# Replacing side chains in a nanobody against protein ren

The target was protein ren from Enterobacteriaceae.

Target sequence: MSAKTMKGKQAILRYLETHKTFTAKDVATECGMTINCITKNALDLERARKIVLVSKVWRTVTYRLATPEEQDGTGAQLH

Starting nanobody, numbered sequentially along the chain like the target: DVQLQASGGGSVQAGGSLRLSCVASQNPGLQGLAGWYRQVPGSQRERVALIIAGITDYAGSVEGRFTISRDNAKNSIYLQMNNLKPEDSAVYYCRARNRDEYWGQGTQVTVSS

This is the structural model for those sequences.
Amino acid sequence: MSAKTMKGKQAILRYLETHKTFTAKDVATECGMTINCITKNALDLERARKIVLVSKVWRTVTYRLATPEEQDGTGAQLH
Amino acid sequence: DVQLQASGGGSVQAGGSLRLSCVASQNPGLQGLAGWYRQVPGSQRERVALIIAGITDYAGSVEGRFTISRDNAKNSIYLQMNNLKPEDSAVYYCRARNRDEYWGQGTQVTVSS
């Protein structure tokens, strides 16, 4: 994983240390990276089942950290 | 309810090493956000190391000297602390957050010059 990619994922996860959800804009504003960079990293984390979609309102996608059940792909058993 | 038990603290000379352990009472207590924090009296707790989704992040003052790891089978995280310095002296707390937030009781680390 490149240093640039790792920095973006670290920024998201560092933001989630103190916040339950994030948008790409929120993380980008806090860490000084571009929204596009954070969006790419969020998509990678979502594909790896590390974060999940909370909502999508027009242009804004909100994510949270996946539960362990969500990470192993047993989503029908969540709750 | 998840309970976290931290251990492995003690007294060492500067340059020495210690390994902290944190065990969760039930799964999936440490499979989400997990980490180590430290606090000296009169100060706020500071982040030392995080592990989330296999990605680690360290405070600059400990990077290269400390290593966080996770063993999901043992429901544990660890902090390997090498080349310890007197400024590393603090109470070390483990933290887990999934839906709820949990903290361990802390383990004292004392580094003598």

All structures and binding changes described here were computed, not observed in experiments.

## 1. I52N/I55E

The I52N/I55E candidate was built from the starting nanobody, the first baseline, and was predicted to be the weaker binder. In the baseline's CDR2, I52 lay against target L13 and L65, and I55 against target K9 and L13. With both replaced, no reliable binding arrangement emerged. Polar groups probably suited this hydrophobic patch poorly, though neither replacement could be blamed alone. The baseline stayed.

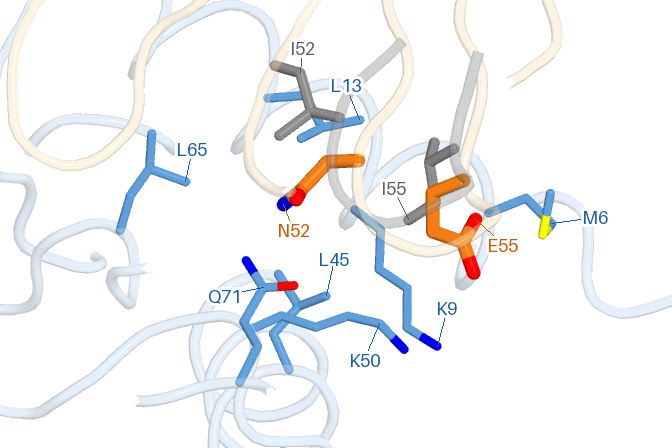
I52N/I55E near target K9, L13, K50 and L65, with old side chains in gray, new ones in orange and target residues in blue. Throughout, dashed lines are the polar contacts of just the one model drawn; the text follows the consensus of the predictions, so the two can differ.

## 2. P28N

With P28N, the nanobody ended up with about the same predicted binding. Asparagine at this CDR1 position rested on target P68, as proline had, suggesting that the contact did not need a rigid ring. The replacement was not kept.

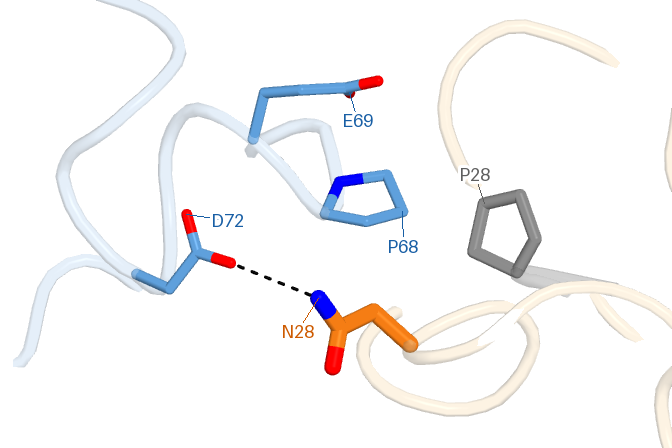
P28N beside target P68, E69 and D72.

## 3. Q31S/I55V

Q31S/I55V left the modelled interaction essentially undisturbed. In CDR1, Q31 had leaned on target P68, whereas S31 made a backbone hydrogen bond with target Q71. In CDR2, the smaller valine retained isoleucine's contacts with target K9 and L13 and also touched Q10. These new contacts brought no clear net benefit, and the baseline was unchanged.

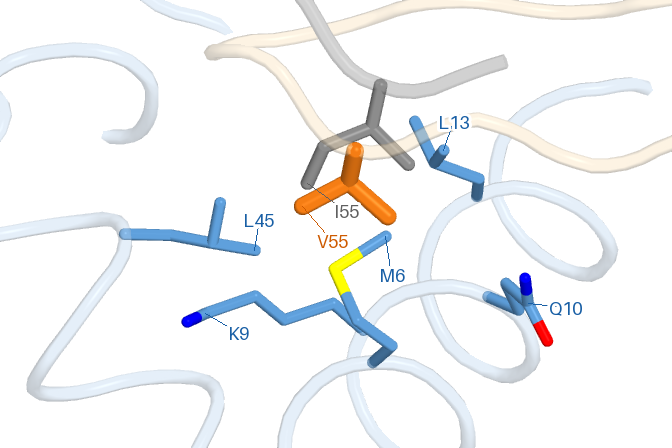
I55V among target M6, K9, Q10, L13 and L45.

## 4. G54D

I'd call G54D neutral for predicted binding. Neither glycine nor aspartate at this CDR2 position made a lasting contact with the target, so the added charge presumably had little to attract or repel. Elsewhere, the nanobody's L33 took over from I52 against target L65. The candidate was set aside.

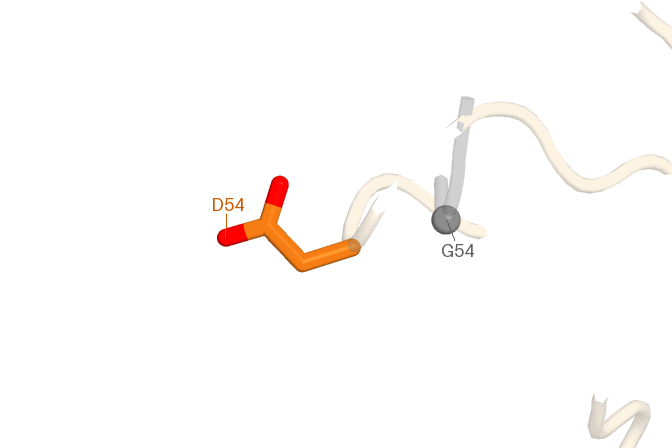
G54D, with no target residue near enough to be drawn.

## 5. G32M/I55D

For this nanobody, G32M/I55D was computed to be binding-neutral. In CDR1, G32 had made no stable contact, but methionine reached target L65, A66 and T67. D55 exchanged isoleucine's packing on target K9 and L13 for a salt bridge with target K50.

Other contacts disappeared, including the backbone hydrogen bond between nanobody T56 and target Q10 and the salt bridge between nanobody R95 and target E17. Gains and losses may have cancelled, and neither replacement was retained.

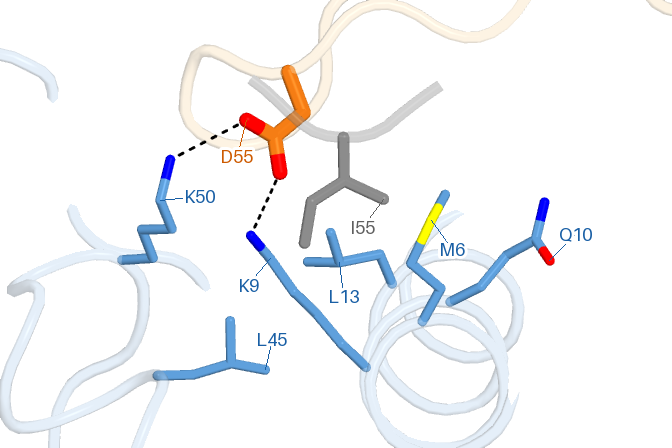
I55D near target K9, L13 and K50.

## 6. I55L

Built from the same baseline, the I55L candidate was predicted to be neither stronger nor weaker. Leucine sat against target K9 and L13 just as isoleucine had. The two side chains have the same size and differ in where they branch, which apparently mattered little at this position. I55 remained.

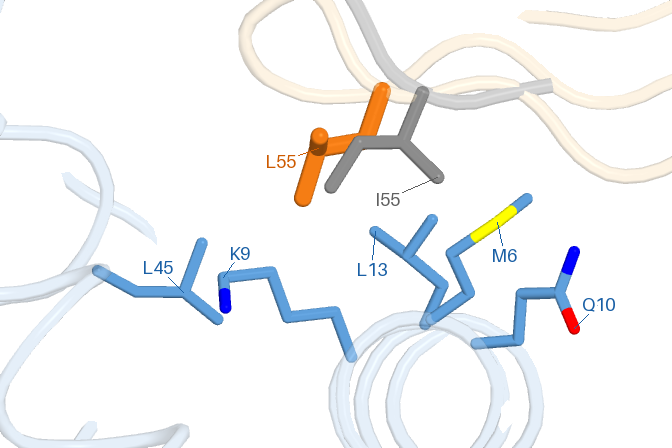
I55L alongside target K9, Q10 and L13.

## 7. A53P

As for A53P, the nanobody was expected to bind about as well as before. Alanine and proline at this CDR2 position both touched target K50. Nanobody L33 shifted from target E17 to L13 and L65, yet this more hydrophobic pairing yielded no evident gain. The baseline held.

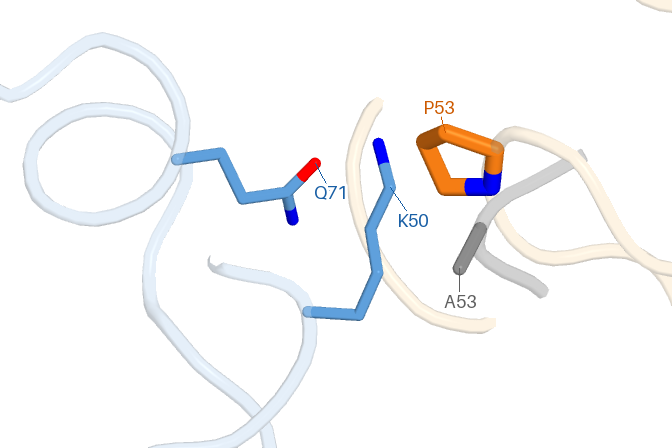
A53P next to target K50 and Q71.

## 8. Q31S/A53G/I55V

Due to Q31S/A53G/I55V, the predicted interaction was reinforced. S31 again traded glutamine's contact with target P68 for a backbone hydrogen bond with Q71, and V55 maintained the packing on target K9 and L13. G53 only grazed target K50, where alanine had rested. Meanwhile, nanobody L33 left target E17 for L13, L16 and L65, while I52 lost touch with L65.

Because Q31S/I55V had been neutral, A53G made the difference in this combination. Removing a methyl group or freeing the backbone may have let CDR2 settle better. All three replacements entered the new baseline.

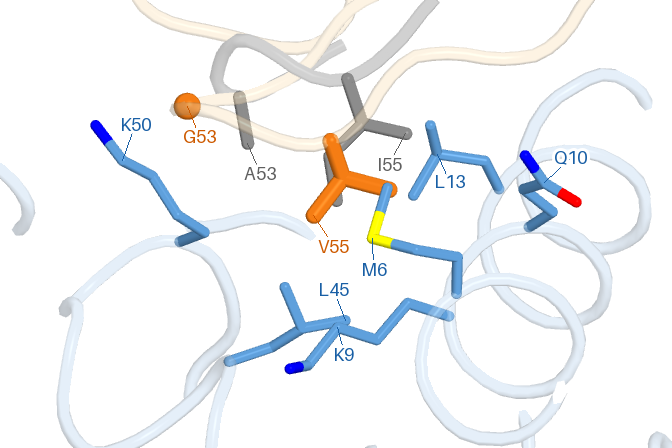
A53G and I55V near target K9, L13 and K50.

## 9. I52W/R97F

I'd call I52W/R97F a loser for predicted binding. I52 had touched target L13 and K50, and tryptophan extended this to I12, L16, L45, I51 and L65. In CDR3, F97 lay on target E17 but could not reproduce arginine's hydrogen bonds to the backbone of target L16, E17 and H19.

Nanobody V55 also lost target L13, and S31 lost its bond with Q71. The bulky rings may have displaced their neighbours, although their separate effects were unresolved. Wider contact had not meant a better candidate, and both were dropped.

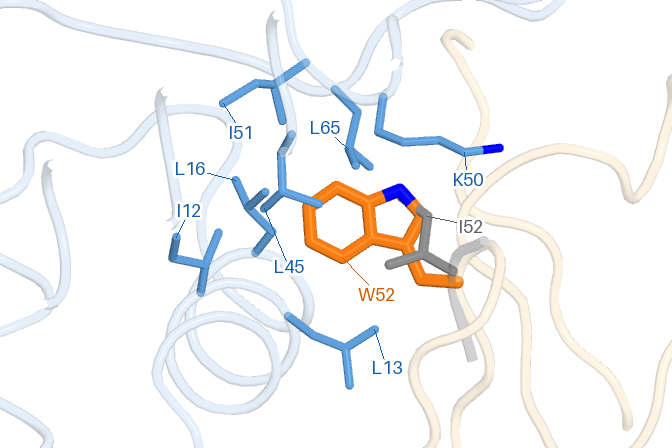
I52W surrounded by target I12, L13, L16, L45, K50, I51 and L65.

## 10. I52L

For this nanobody, I52L helped predicted binding greatly. Leucine preserved isoleucine's contacts with target L13 and K50 and added L65, on a target strand. An unfavorable approach between the positive charges of framework R70 and target K50 also vanished.

Leucine branches one carbon farther from the backbone than isoleucine, which probably fitted it better between the target's leucines without adding bulk. This candidate became the baseline.

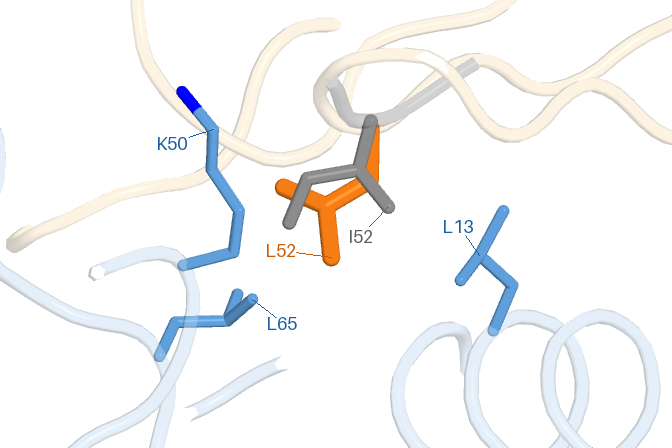
I52L against target L13, K50 and L65.

## 11. P28L

The P28L candidate, made from that new baseline, was neither stronger nor weaker in the prediction. Proline had touched target P68, while leucine met target D72, an acidic residue with little to offer a hydrophobic side chain. Nanobody S31 lost its backbone bond with target Q71 at no apparent overall cost. The replacement was not adopted.

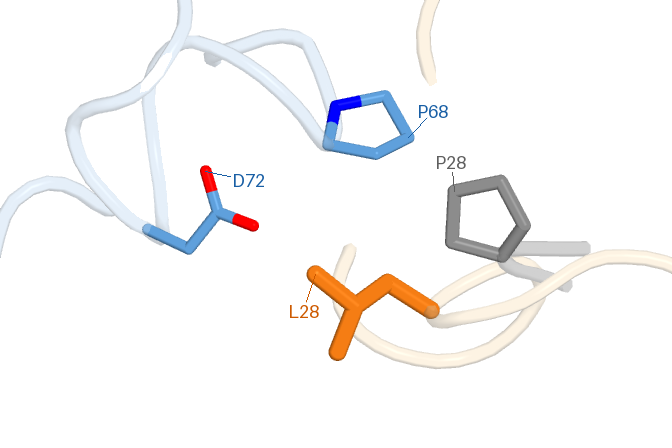
P28L beside target P68 and D72.

## 12. G53Q/V55L

With G53Q/V55L, the nanobody ended up with worse predicted binding. Where glycine had scarcely reached target K50, glutamine pressed against K50 and Q71 and hydrogen-bonded to Q71 and the backbone of target R49. L55 added target M6 and K50 to valine's contacts with K9 and L13. In CDR3, R99 lost its packing on target T67.

These mostly added contacts did not explain the decline. Crowding around target K50 was one possibility, since both replacements were larger. The baseline stayed.

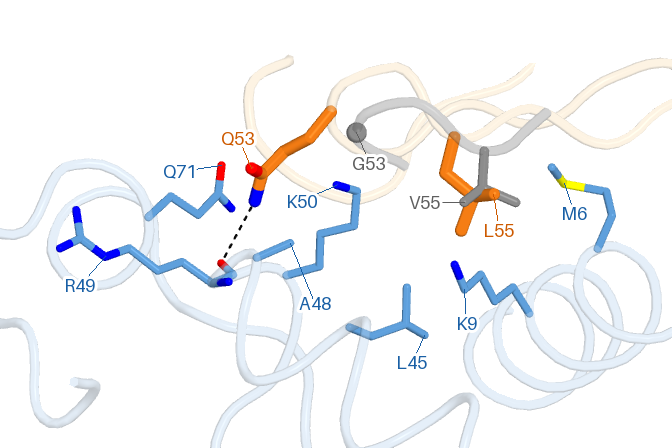
G53Q/V55L near target M6, K9, R49, K50 and Q71.

## 13. L52I/V55I

Due to L52I/V55I, the modelled interaction was severely undermined. Restoring I52 kept the contacts with target L13 and K50 but gave up L65. I55 added target L45 to valine's K9 and L13. Nanobody L33 lost target L13, and framework R70 again approached the like charge of target K50.

Position 52 was the likelier cause, because the opposite replacement alone had produced a large predicted gain. L52 and V55 remained in the baseline.

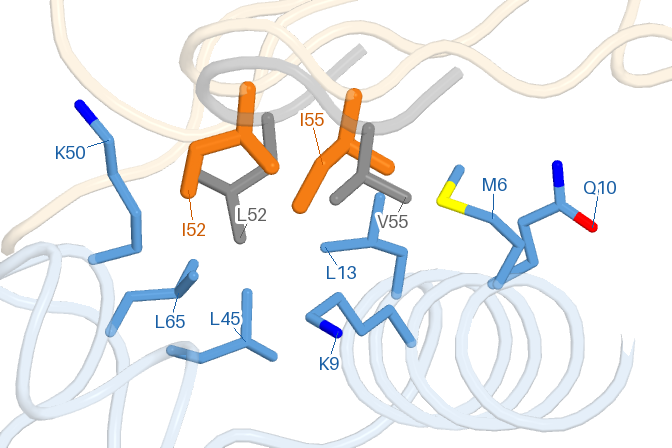
L52I/V55I among target K9, L13, L45, K50 and L65.

## 14. P28N/R97L

I'd call P28N/R97L a winner for predicted binding. N28 took over proline's contact with target P68. R97 had hydrogen-bonded to the backbone of target L16, E17 and H19 and lain against L65, whereas leucine merely brushed L16, E17 and L65. Nanobody L50 regained contact with target E17, and R70 moved near target K50.

The contacts offered no clear reason for the gain, though arginine's bonds may not have repaid the cost of shedding water. P28N had been neutral on an earlier baseline, which hinted at R97L without isolating it. Both were carried into the new baseline.

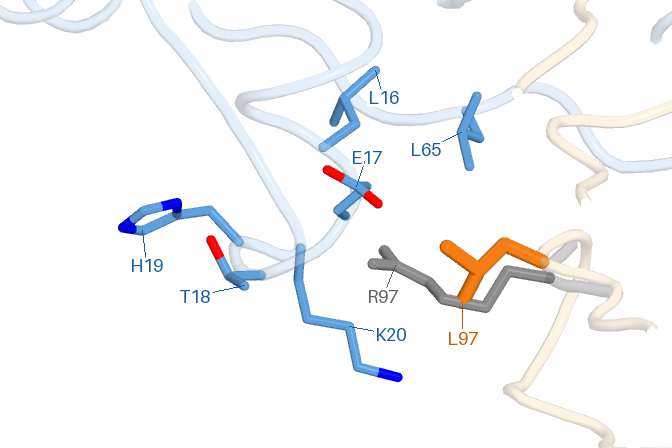
R97L near target L16, E17, H19 and L65.

## 15. L52D

For this nanobody, L52D greatly hindered predicted binding. Leucine had nestled against target L13, K50 and L65, but with aspartate the complex could not be modelled with confidence. Although target K50 offered an opposite charge, placing a carboxylate between the target's leucines was probably too costly. L52 was retained.

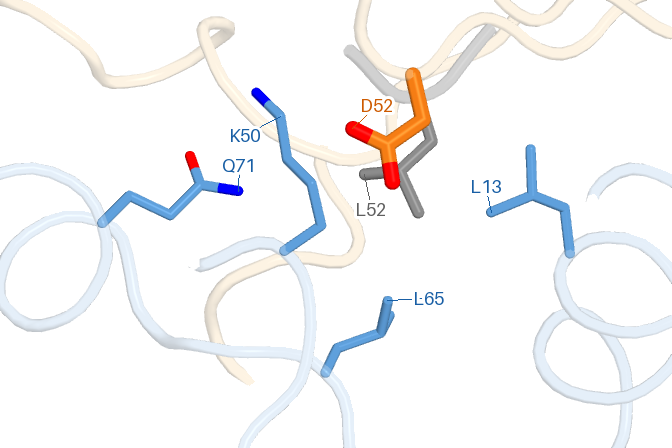
L52D near target L13, K50, L65 and Q71.

## 16. D57S/R99H

The D57S/R99H candidate was the weaker binder in the prediction, compared with its baseline. In CDR2, S57 still touched target Q10 but made a hydrogen bond with target R14 in place of aspartate's salt bridge. In CDR3, H99 stayed on target T67 but lacked arginine's salt bridge with target E69. Nanobody S31 also lost its backbone bond with target Q71.

Losing the charge pairs plausibly explained the decline, though their individual shares were unknown. Neither replacement was kept.

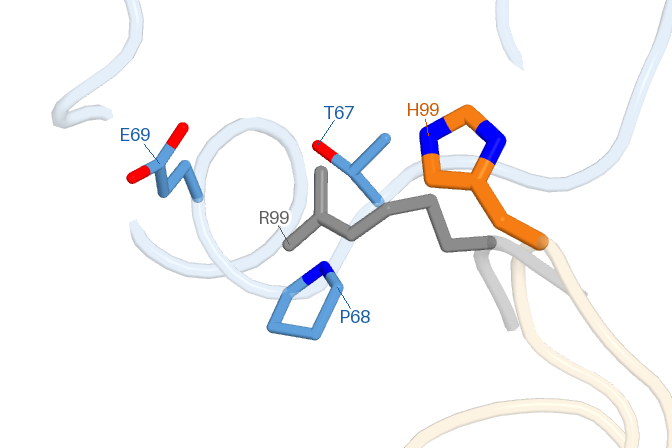
R99H beside target T67, P68 and E69.

## The resulting design

The best design was candidate 14, carrying P28N/Q31S/I52L/A53G/I55V/R97L. It had a confidently modelled interface and was predicted to bind far better than the starting nanobody.

Final sequence: DVQLQASGGGSVQAGGSLRLSCVASQNNGLSGLAGWYRQVPGSQRERVALILGGVTDYAGSVEGRFTISRDNAKNSIYLQMNNLKPEDSAVYYCRALNRDEYWGQGTQVTVSS

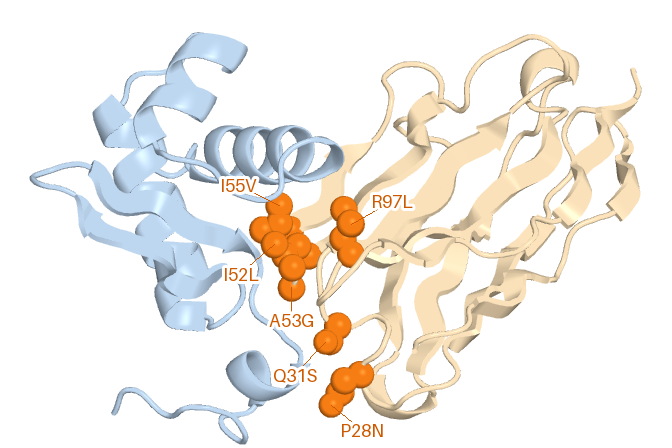
The whole final complex, with the target in pale blue, the nanobody in pale orange and side chains that differ from the start as orange spheres.

## What this target wants from a binder

The predictions favored a closely fitted hydrophobic centre. The clearest preference was for leucine at nanobody position 52, against target L13, K50 and L65, with nanobody L33 and L50 covering the same patch. Aspartate there was strongly disfavored, isoleucine was much poorer than leucine, and asparagine and tryptophan appeared only in pairs that fared worse.

Next to this centre, the predictions favored glycine at nanobody position 53, in company with S31 and V55. Position 55 accepted several aliphatic side chains against target K9 and L13, but enlarging 53 and 55 together was unfavorable. Positions 28 and 54 tolerated the replacements tried, and position 97 could do without arginine's hydrogen bonds when leucine was paired with N28.

Around the edge, the predictions favored keeping complementary charges: nanobody D57 opposite target R14, and nanobody R99 opposite target E69. Nanobody Y37, R47 and R95 supplied polar partners for target E17, although they were never varied. Overall, the predictions favored preserving this polar rim and refining the shape of the centre, while avoiding buried charge and bulk added merely to make more contacts.